A nanobody against the endodeoxyribonuclease RusA

The target, RusA from Planctomycetia: MPHLEFTVDGPPVSNQTKDKANLRAWRDAIRSEAARCWAGKAPLKGRLKCTILNFHEGEYASLDDDNMVKPIRDAMNGLIYEDDSQICYSETIHISIDAPIRIRRASPILLAAYSKGDEFLYIRIDDLPDFLQLPQ

The starting nanobody: QVQLQESGGGLVQPGGSLRLSCAASGSTSPFDLMGWYRQVPGKERELVATINRKDRTNFADSARGRFTISRGNAKNTVYLQMNNLKPEDTAVYYCWSFLASSGYTETWGQGTQVTVSS

The two are predicted to dock like this:
């Protein structure tokens, strides 16, 4: 089981936006939902895997990965983990909300958000896998 | 408590059409997600189509362009219109639903056989 999984309404806000009030509001929204799910537990220690799925409108996402990921990971600093340098395995996927996906065995939290029909992000924190497969 | 009842399966010639229906009972709210899976003996159930609360649809590649999915007026009924049927569409078709308010539960129907034979 993951340490943490949750969803937030989209669209995500770029780390490079000139609208800094909007960026702060975005980070606060991420942190608020993460805090609610974390329920006052201590920050994790050790190395972590972070998974971010962006279910977006249209054929292509409007943000590239690094501009989307940074505010989200920063929002969880000092709450879920001490510092995002603990994330040494990162998985980011942009998914059109209309694209074919396999639903069976999907997280119930992810399915609940997906079923609403609006853009959303799914965020998950895990331990590293026991064994990493190197590229072939 | 939620029960799904399929109807509309049967035998059809290649190129023909069938319309499957699924009615849900025992729920006081619209389903978050409803749809259809199918199963060929010896294989796992596979997605055919789903429809969510905003009528957004999701189709397997094998169904896209030939099948359509819709909700009934009460939103607890789902229809699968299958056109240009092929022998490889032969399977047991299961209605499926997901409801978050019932503790993230999935519900399956009993299945209805669709046979496409030359």
């Amino acid at each position: 089981m993951p340490h943490l999984e949750f969803t937030v309404d989209g669209p995500p806000v770029s780390n490079q936006t000139k609208d800094k009030a909007n960026l702060r509001a975005w980070r606060d929204a991420i942190r608020s939902e993460a805090a609610r799910c974390w329920a006052g537990k201590a920050p994790l220690k050790g190395r972590l895997k972070c998974t971010i799925l962006n279910f977006h409108e249209g054929e292509y996402a409007s943000l590239d990965d690094d501009n989307m990921v940074k505010p989200i990971r920063d929002a969880m600093n000092g709450l879920i983990y001490e510092d995002d340098s603990q994330i040494c395995y990162s998985e980011t996927i942009h998914i059109s909300i209309d694209a074919p996906i396999r639903i069976r065995r999907a997280s119930p939290i992810l399915l609940a958000a997906y079923s609403k029909g609006d853009e959303f992000l799914y965020i998950r924190i895990d331990d590293l896998p026991d064994f990493l497969q190197l590229p072939q | 408590q939620v029960q799904l009842q399929e109807s509309g399966g049967g035998l059809v010639q290649p190129g023909g059409s069938l319309r499957l229906s699924c009615a849900a009972s025992g729920s006081t709210s619209p389903f978050d997600l409803m749809g259809w899976y199918r199963q060929v003996p010896g294989k796992e159930r596979e997605l055919v189509a789903t429809i969510n609360r905003k009528d957004r649809t999701n189709f397997a590649d094998s169904a896209r362009g030939r099948f359509t999915i819709s909700r009934g007026n009460a939103k607890n009924t789902v229809y699968l219109q299958m056109n240009n049927l092929k022998p490889e569409d032969t399977a047991v078709y299961y209605c499926w639903s997901f409801l978050a308010s019932s503790g993230y539960t999935e519900t399956w129907g009993q299945g209805t056989q669709v046979t496409v034979s030359s």

The site combined a target helix, presenting P108, I109, L111, A112, Y114, S115 and K116, with neighboring loops. These supplied the largely nonpolar stretch from I97 to I103, together with R104, G117 and the acidic E57, D98 and D118. Numbering runs sequentially along each chain and follows no antibody scheme. All structures and binding effects were computed, and none was tested experimentally.

Each variant was made from the parent sequence, meaning the best design up to that point. Replacements were always in the nanobody.

Variant 1. L33F in CDR1 was paired with R53L in CDR2. The leucine had rested against target Y114 and S115, while the arginine grazed S115. The variant looked like a worse predicted binder than the parent sequence and was dropped. It had no reliable pose. A rigid ring at 33 may have crowded the helix, although the two replacements were not separated.

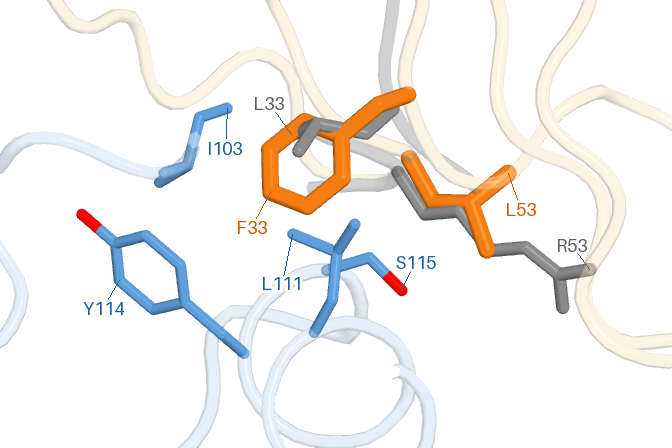
L33F and R53L near target I103, L111, Y114 and S115, with old side chains gray, new ones orange and target residues blue. The close-ups each come from a single predicted structure, whose polar contacts are dashed; only those that persist from model to model count as bonds in the text.

Variant 2. F59Q changed a residue that brushed target P100, and F98Y changed a CDR3 ring lying on target L111 and A112. The prediction flagged a possible affinity loss, and the parent sequence stayed. The binding geometry was uncertain, but burying a hydroxyl against two nonpolar residues could have been costly.

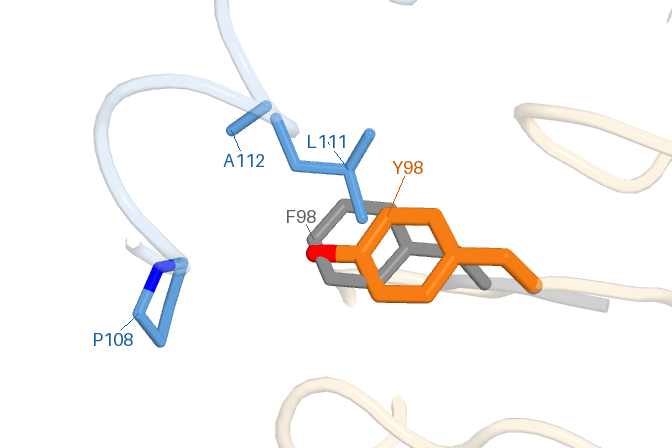
F98Y near target P108, L111 and A112.

Variant 3. L33M and R53N revisited the leucine on target Y114 and S115 and the arginine beside S115. Swapped into the parent sequence, they left modeled binding about the same and were not kept. Methionine retained both helix contacts and reached target L111, whereas N53 found no steady partner. Elsewhere, a backbone hydrogen bond appeared and some packing disappeared, perhaps canceling out.

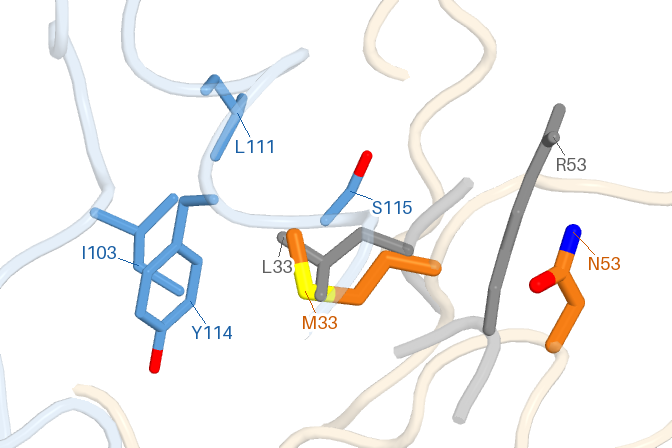
L33M and R53N near target I103, L111, Y114 and S115.

Variant 4. D32A removed an aspartate that skimmed target S115. N58R replaced an asparagine that lay against target P100 and hydrogen-bonded to the I101 backbone. The model estimated that the pair diminished binding, so it was discarded. No dependable pose emerged. Arginine may have been too long for that close approach to the backbone.

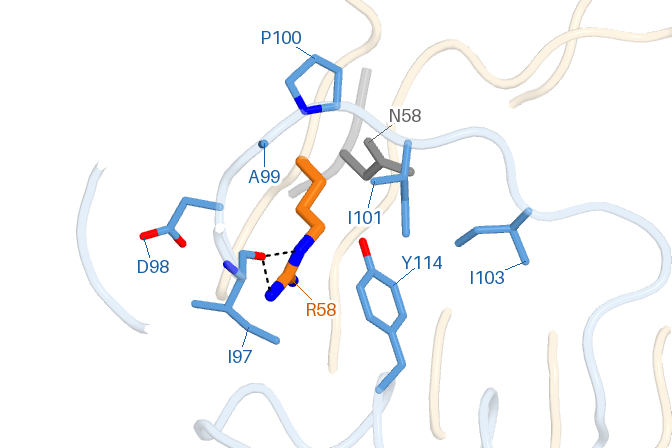
N58R near target I97, D98, A99, P100, I101, I103 and Y114.

Variant 5. R53K and A100V altered residues in marginal contact with target S115 and A112, respectively. Given both, the nanobody was expected to bind better, and this became the parent sequence. V100 now packed against target A112, while K53 had no stable contact. Nanobody L47 reached target I103, and N58 gained hydrogen bonds to the target backbone at I97 and A99, although nanobody T50, N52 and R64 lost packing. Valine plausibly filled a small gap over the helix, but its contribution was not isolated.

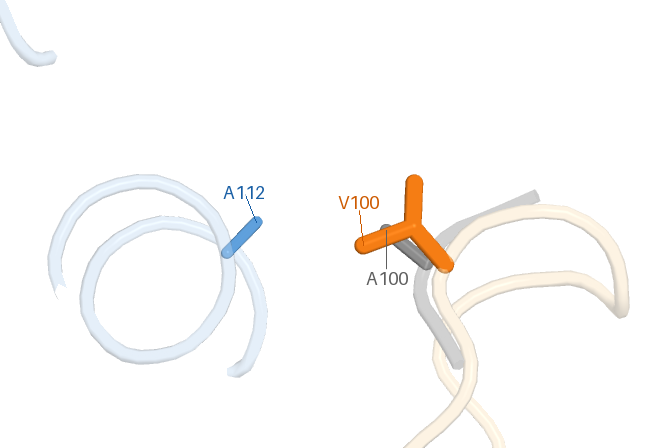
A100V near target A112.

Variant 6. N58D came with Y104K. The asparagine had hydrogen-bonded to target Y114 and the backbone of I97 and A99, and the tyrosine had covered target P108 and A112. In the prediction, this looked like a far worse binder than the parent sequence, and it was dropped. It could not be placed with confidence. Either change could have hurt, since aspartate lacks asparagine's side-chain hydrogen-bond donor and lysine puts a charge where a ring met nonpolar surface.

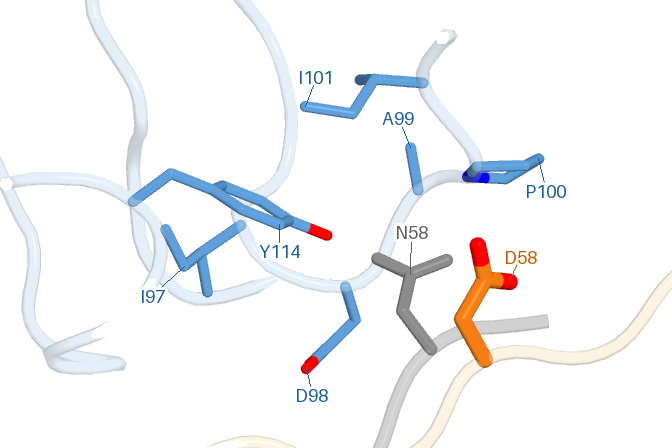
N58D near target I97, D98, A99, P100, I101 and Y114.

Variant 7. S29F and K53L replaced two residues without steady target contacts. The pair was flagged as possibly neutral for predicted affinity and was not kept. F29 remained unengaged and L53 only brushed target S115. Neighboring contacts were both gained and lost, apparently with little net effect.

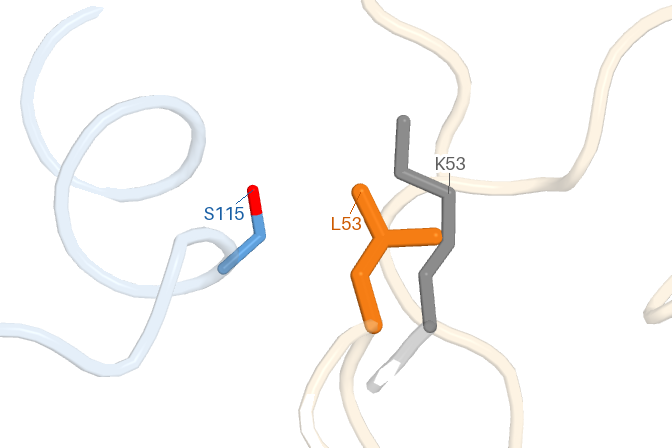
K53L near target S115.

Variant 8. K53L was next combined with F59M. The lysine had no steady partner, and the phenylalanine lightly touched target P100. Introduced into the parent sequence, the pair boosted predicted binding and was carried forward. Neither new side chain added a contact. Nanobody N58 exchanged its backbone hydrogen bond at target I97 for one at I101, while some packing on target Y114 and I103 was lost. Comparison with variant 7 hinted at F59M, but the contacts did not clearly explain the gain.

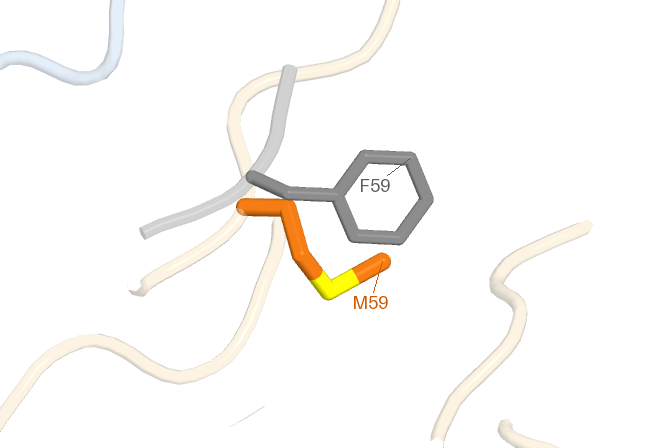
F59M, with no target residue close enough to draw.

Variant 9. F31I in CDR1 and S102G in CDR3 changed residues that made no lasting contact with the target. The model estimated essentially unchanged binding, and the parent sequence stayed. Nanobody F98 picked up target P108, but both new residues remained uninvolved, which probably explained the indifference.

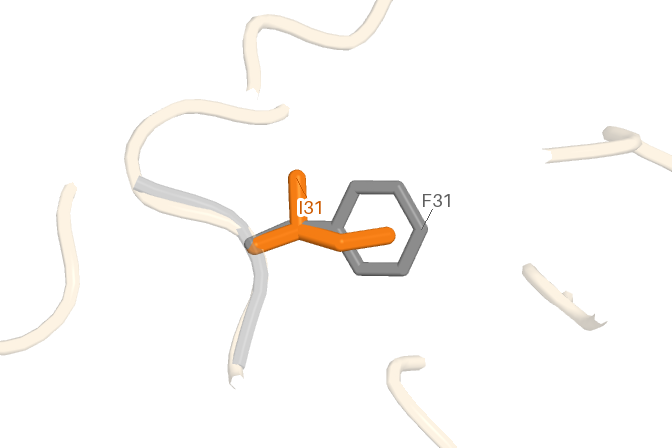
F31I, with no target residue close enough to draw.

Variant 10. N58W and M59I replaced the asparagine bonded to the backbone of target I101 and the methionine grazing target P100. With these, the nanobody was expected to bind far worse, and neither was kept. There was no trustworthy pose. A third unfavorable variant involving 58 suggested that a small, neutral amide suited this loop, although each had carried a second replacement.

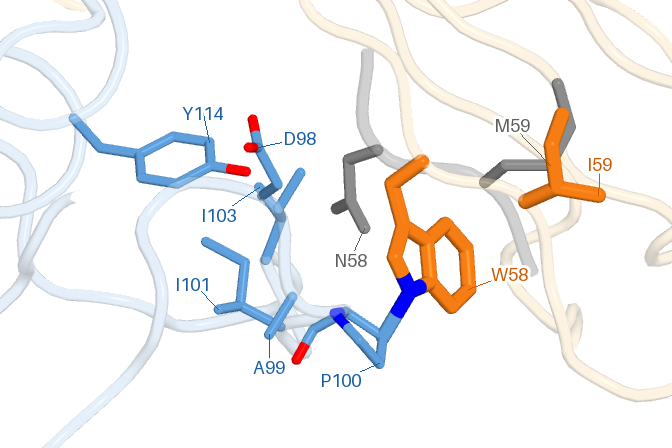
N58W and M59I near target D98, A99, P100, I101, I103 and Y114.

Variant 11. N52Y was paired with R56M. N52 had packed against target S115 and hydrogen-bonded to its backbone. R56 had formed salt bridges with target E57 and D98, leaned on I97 and bonded to the G117 backbone. The variant looked like a far worse binder in the model and was discarded. Its pose was unresolved. Methionine cannot form those salt bridges, and tyrosine may have been too large beside the helix, so either could have contributed.

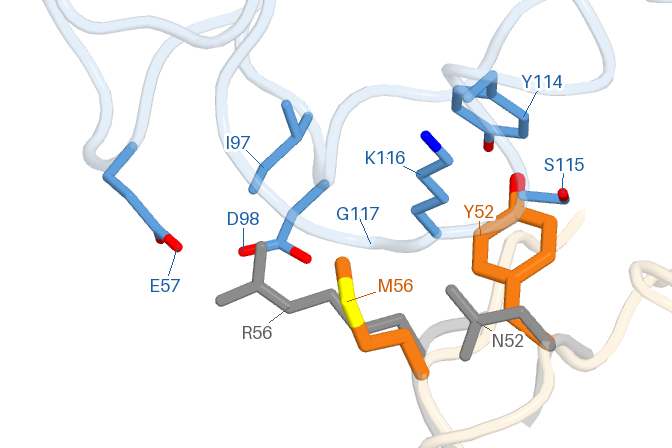
N52Y and R56M, laid onto the earlier design's pose, near target E57, I97, D98 and Y114 through G117.

Variant 12. S29F and D55G altered two positions with no consistent target partner. The prediction flagged a possible affinity gain, and this became the parent sequence. Neither new residue engaged the target, but framework W108 now lay against target R104. Glycine may have eased the CDR2 turn, or losing a negative charge may have helped near the acidic target loops. Direct contacts established neither explanation, and a contribution from F29 remained possible.

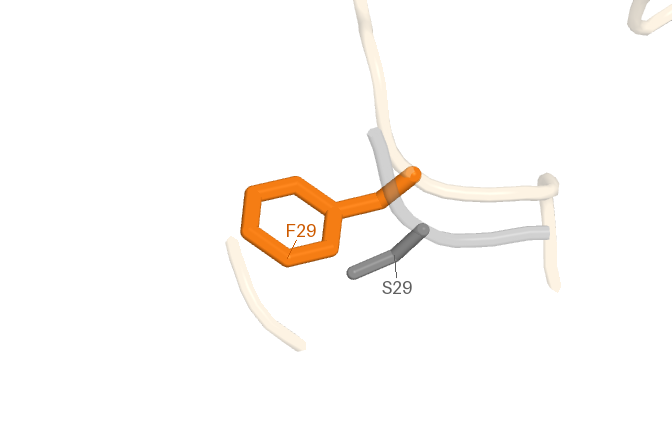
S29F, with no target residue close enough to draw.

Variant 13. D32T changed the aspartate skimming target S115, and R56K changed the arginine that engaged target E57, D98, I97 and G117. Placed in the parent sequence, they severely impaired predicted binding and were dropped. T32 packed against target S115, and CDR3 gained contacts with target P108 and I109, but K56 held only target D98. Positive charge alone was probably insufficient, since arginine's broad guanidinium group can span several partners more readily than lysine's amine. Threonine could also have shared the blame.

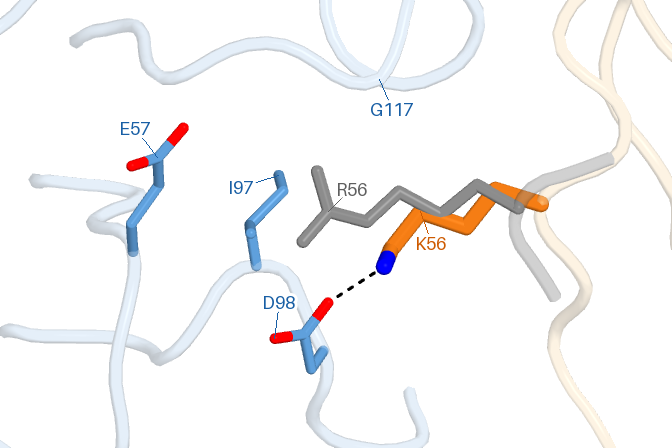
R56K near target E57, I97, D98 and G117.

Variant 14. L33M came with S101A. The leucine now rested on target L111 and S115, and the serine had no steady contact. The model estimated about the same binding, so the parent sequence stayed. Methionine added target Y114, but nanobody W96 lost target L111, and A101 remained unengaged. As in variant 3, the longer, flexible chain seemed to fit without a net benefit.

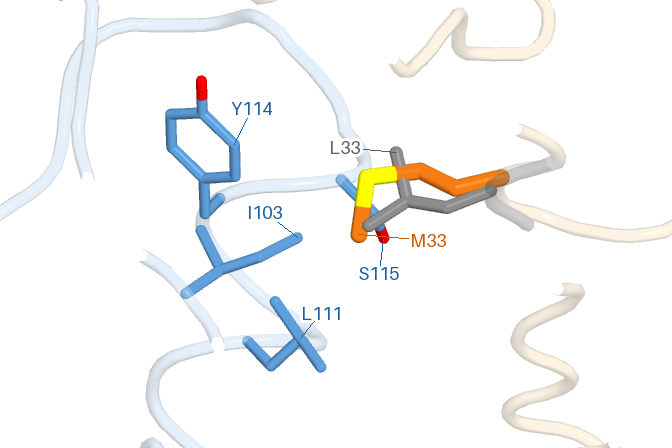
L33M near target I103, L111, Y114 and S115.

Variant 15. D32N and L33G replaced the aspartate beside target S115 and the leucine on target L111 and S115. Given this pair, the nanobody was predicted to bind far worse, and it was set aside. No reliable pose was found. Glycine probably left a cavity against the helix or loosened CDR1. However, every variant altering D32 had also fared poorly, so the aspartate may have mattered despite its faint contact.

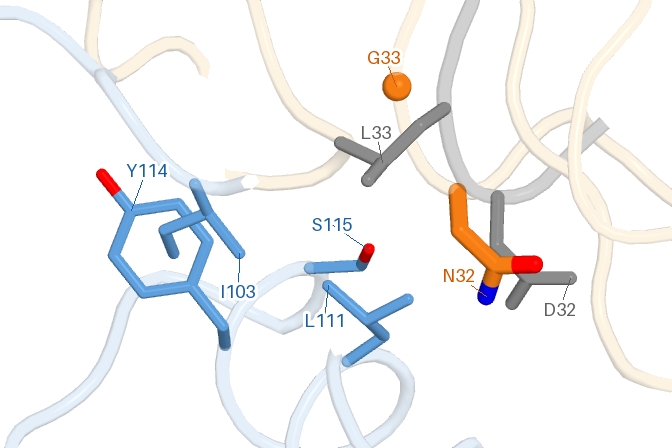
L33G and D32N near target I103, L111, Y114 and S115.

The best design overall was variant 12, which carried S29F, R53L, D55G, F59M and A100V. It was predicted to bind far better than the starting nanobody, with a confidently modeled interface.

Its sequence: QVQLQESGGGLVQPGGSLRLSCAASGSTFPFDLMGWYRQVPGKERELVATINLKGRTNMADSARGRFTISRGNAKNTVYLQMNNLKPEDTAVYYCWSFLVSSGYTETWGQGTQVTVSS

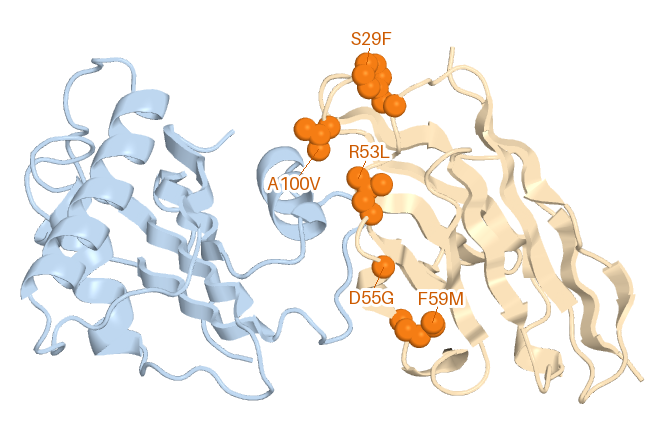
The final complex, with the target pale blue, the nanobody pale orange and side chains that differ from the start as orange spheres.

The predictions favored a precise polar grip from CDR2. Arginine at 56 bridged target E57 and D98, lysine at 54 paired with target D118, and compact asparagines at 52 and 58 bonded to the target backbone at S115 and I101. Beside this, they favored nonpolar cover for the helix: leucine or methionine at 33, aromatic F98 and Y104, and V100 over target A112. Nanobody W96 covered target I103 and L111, while Y37 and W108 lay against target R104, although those three positions, like 54, were never varied.

Predicted gains came from paired replacements at or beyond the rim that kept this core in place. Bearing in mind that no replacement was tested alone, the predictions argued against replacing R56, N58 or D32, putting a ring at 33 or 52, removing the side chain at 33, or adding polarity at 98 or charge at 104.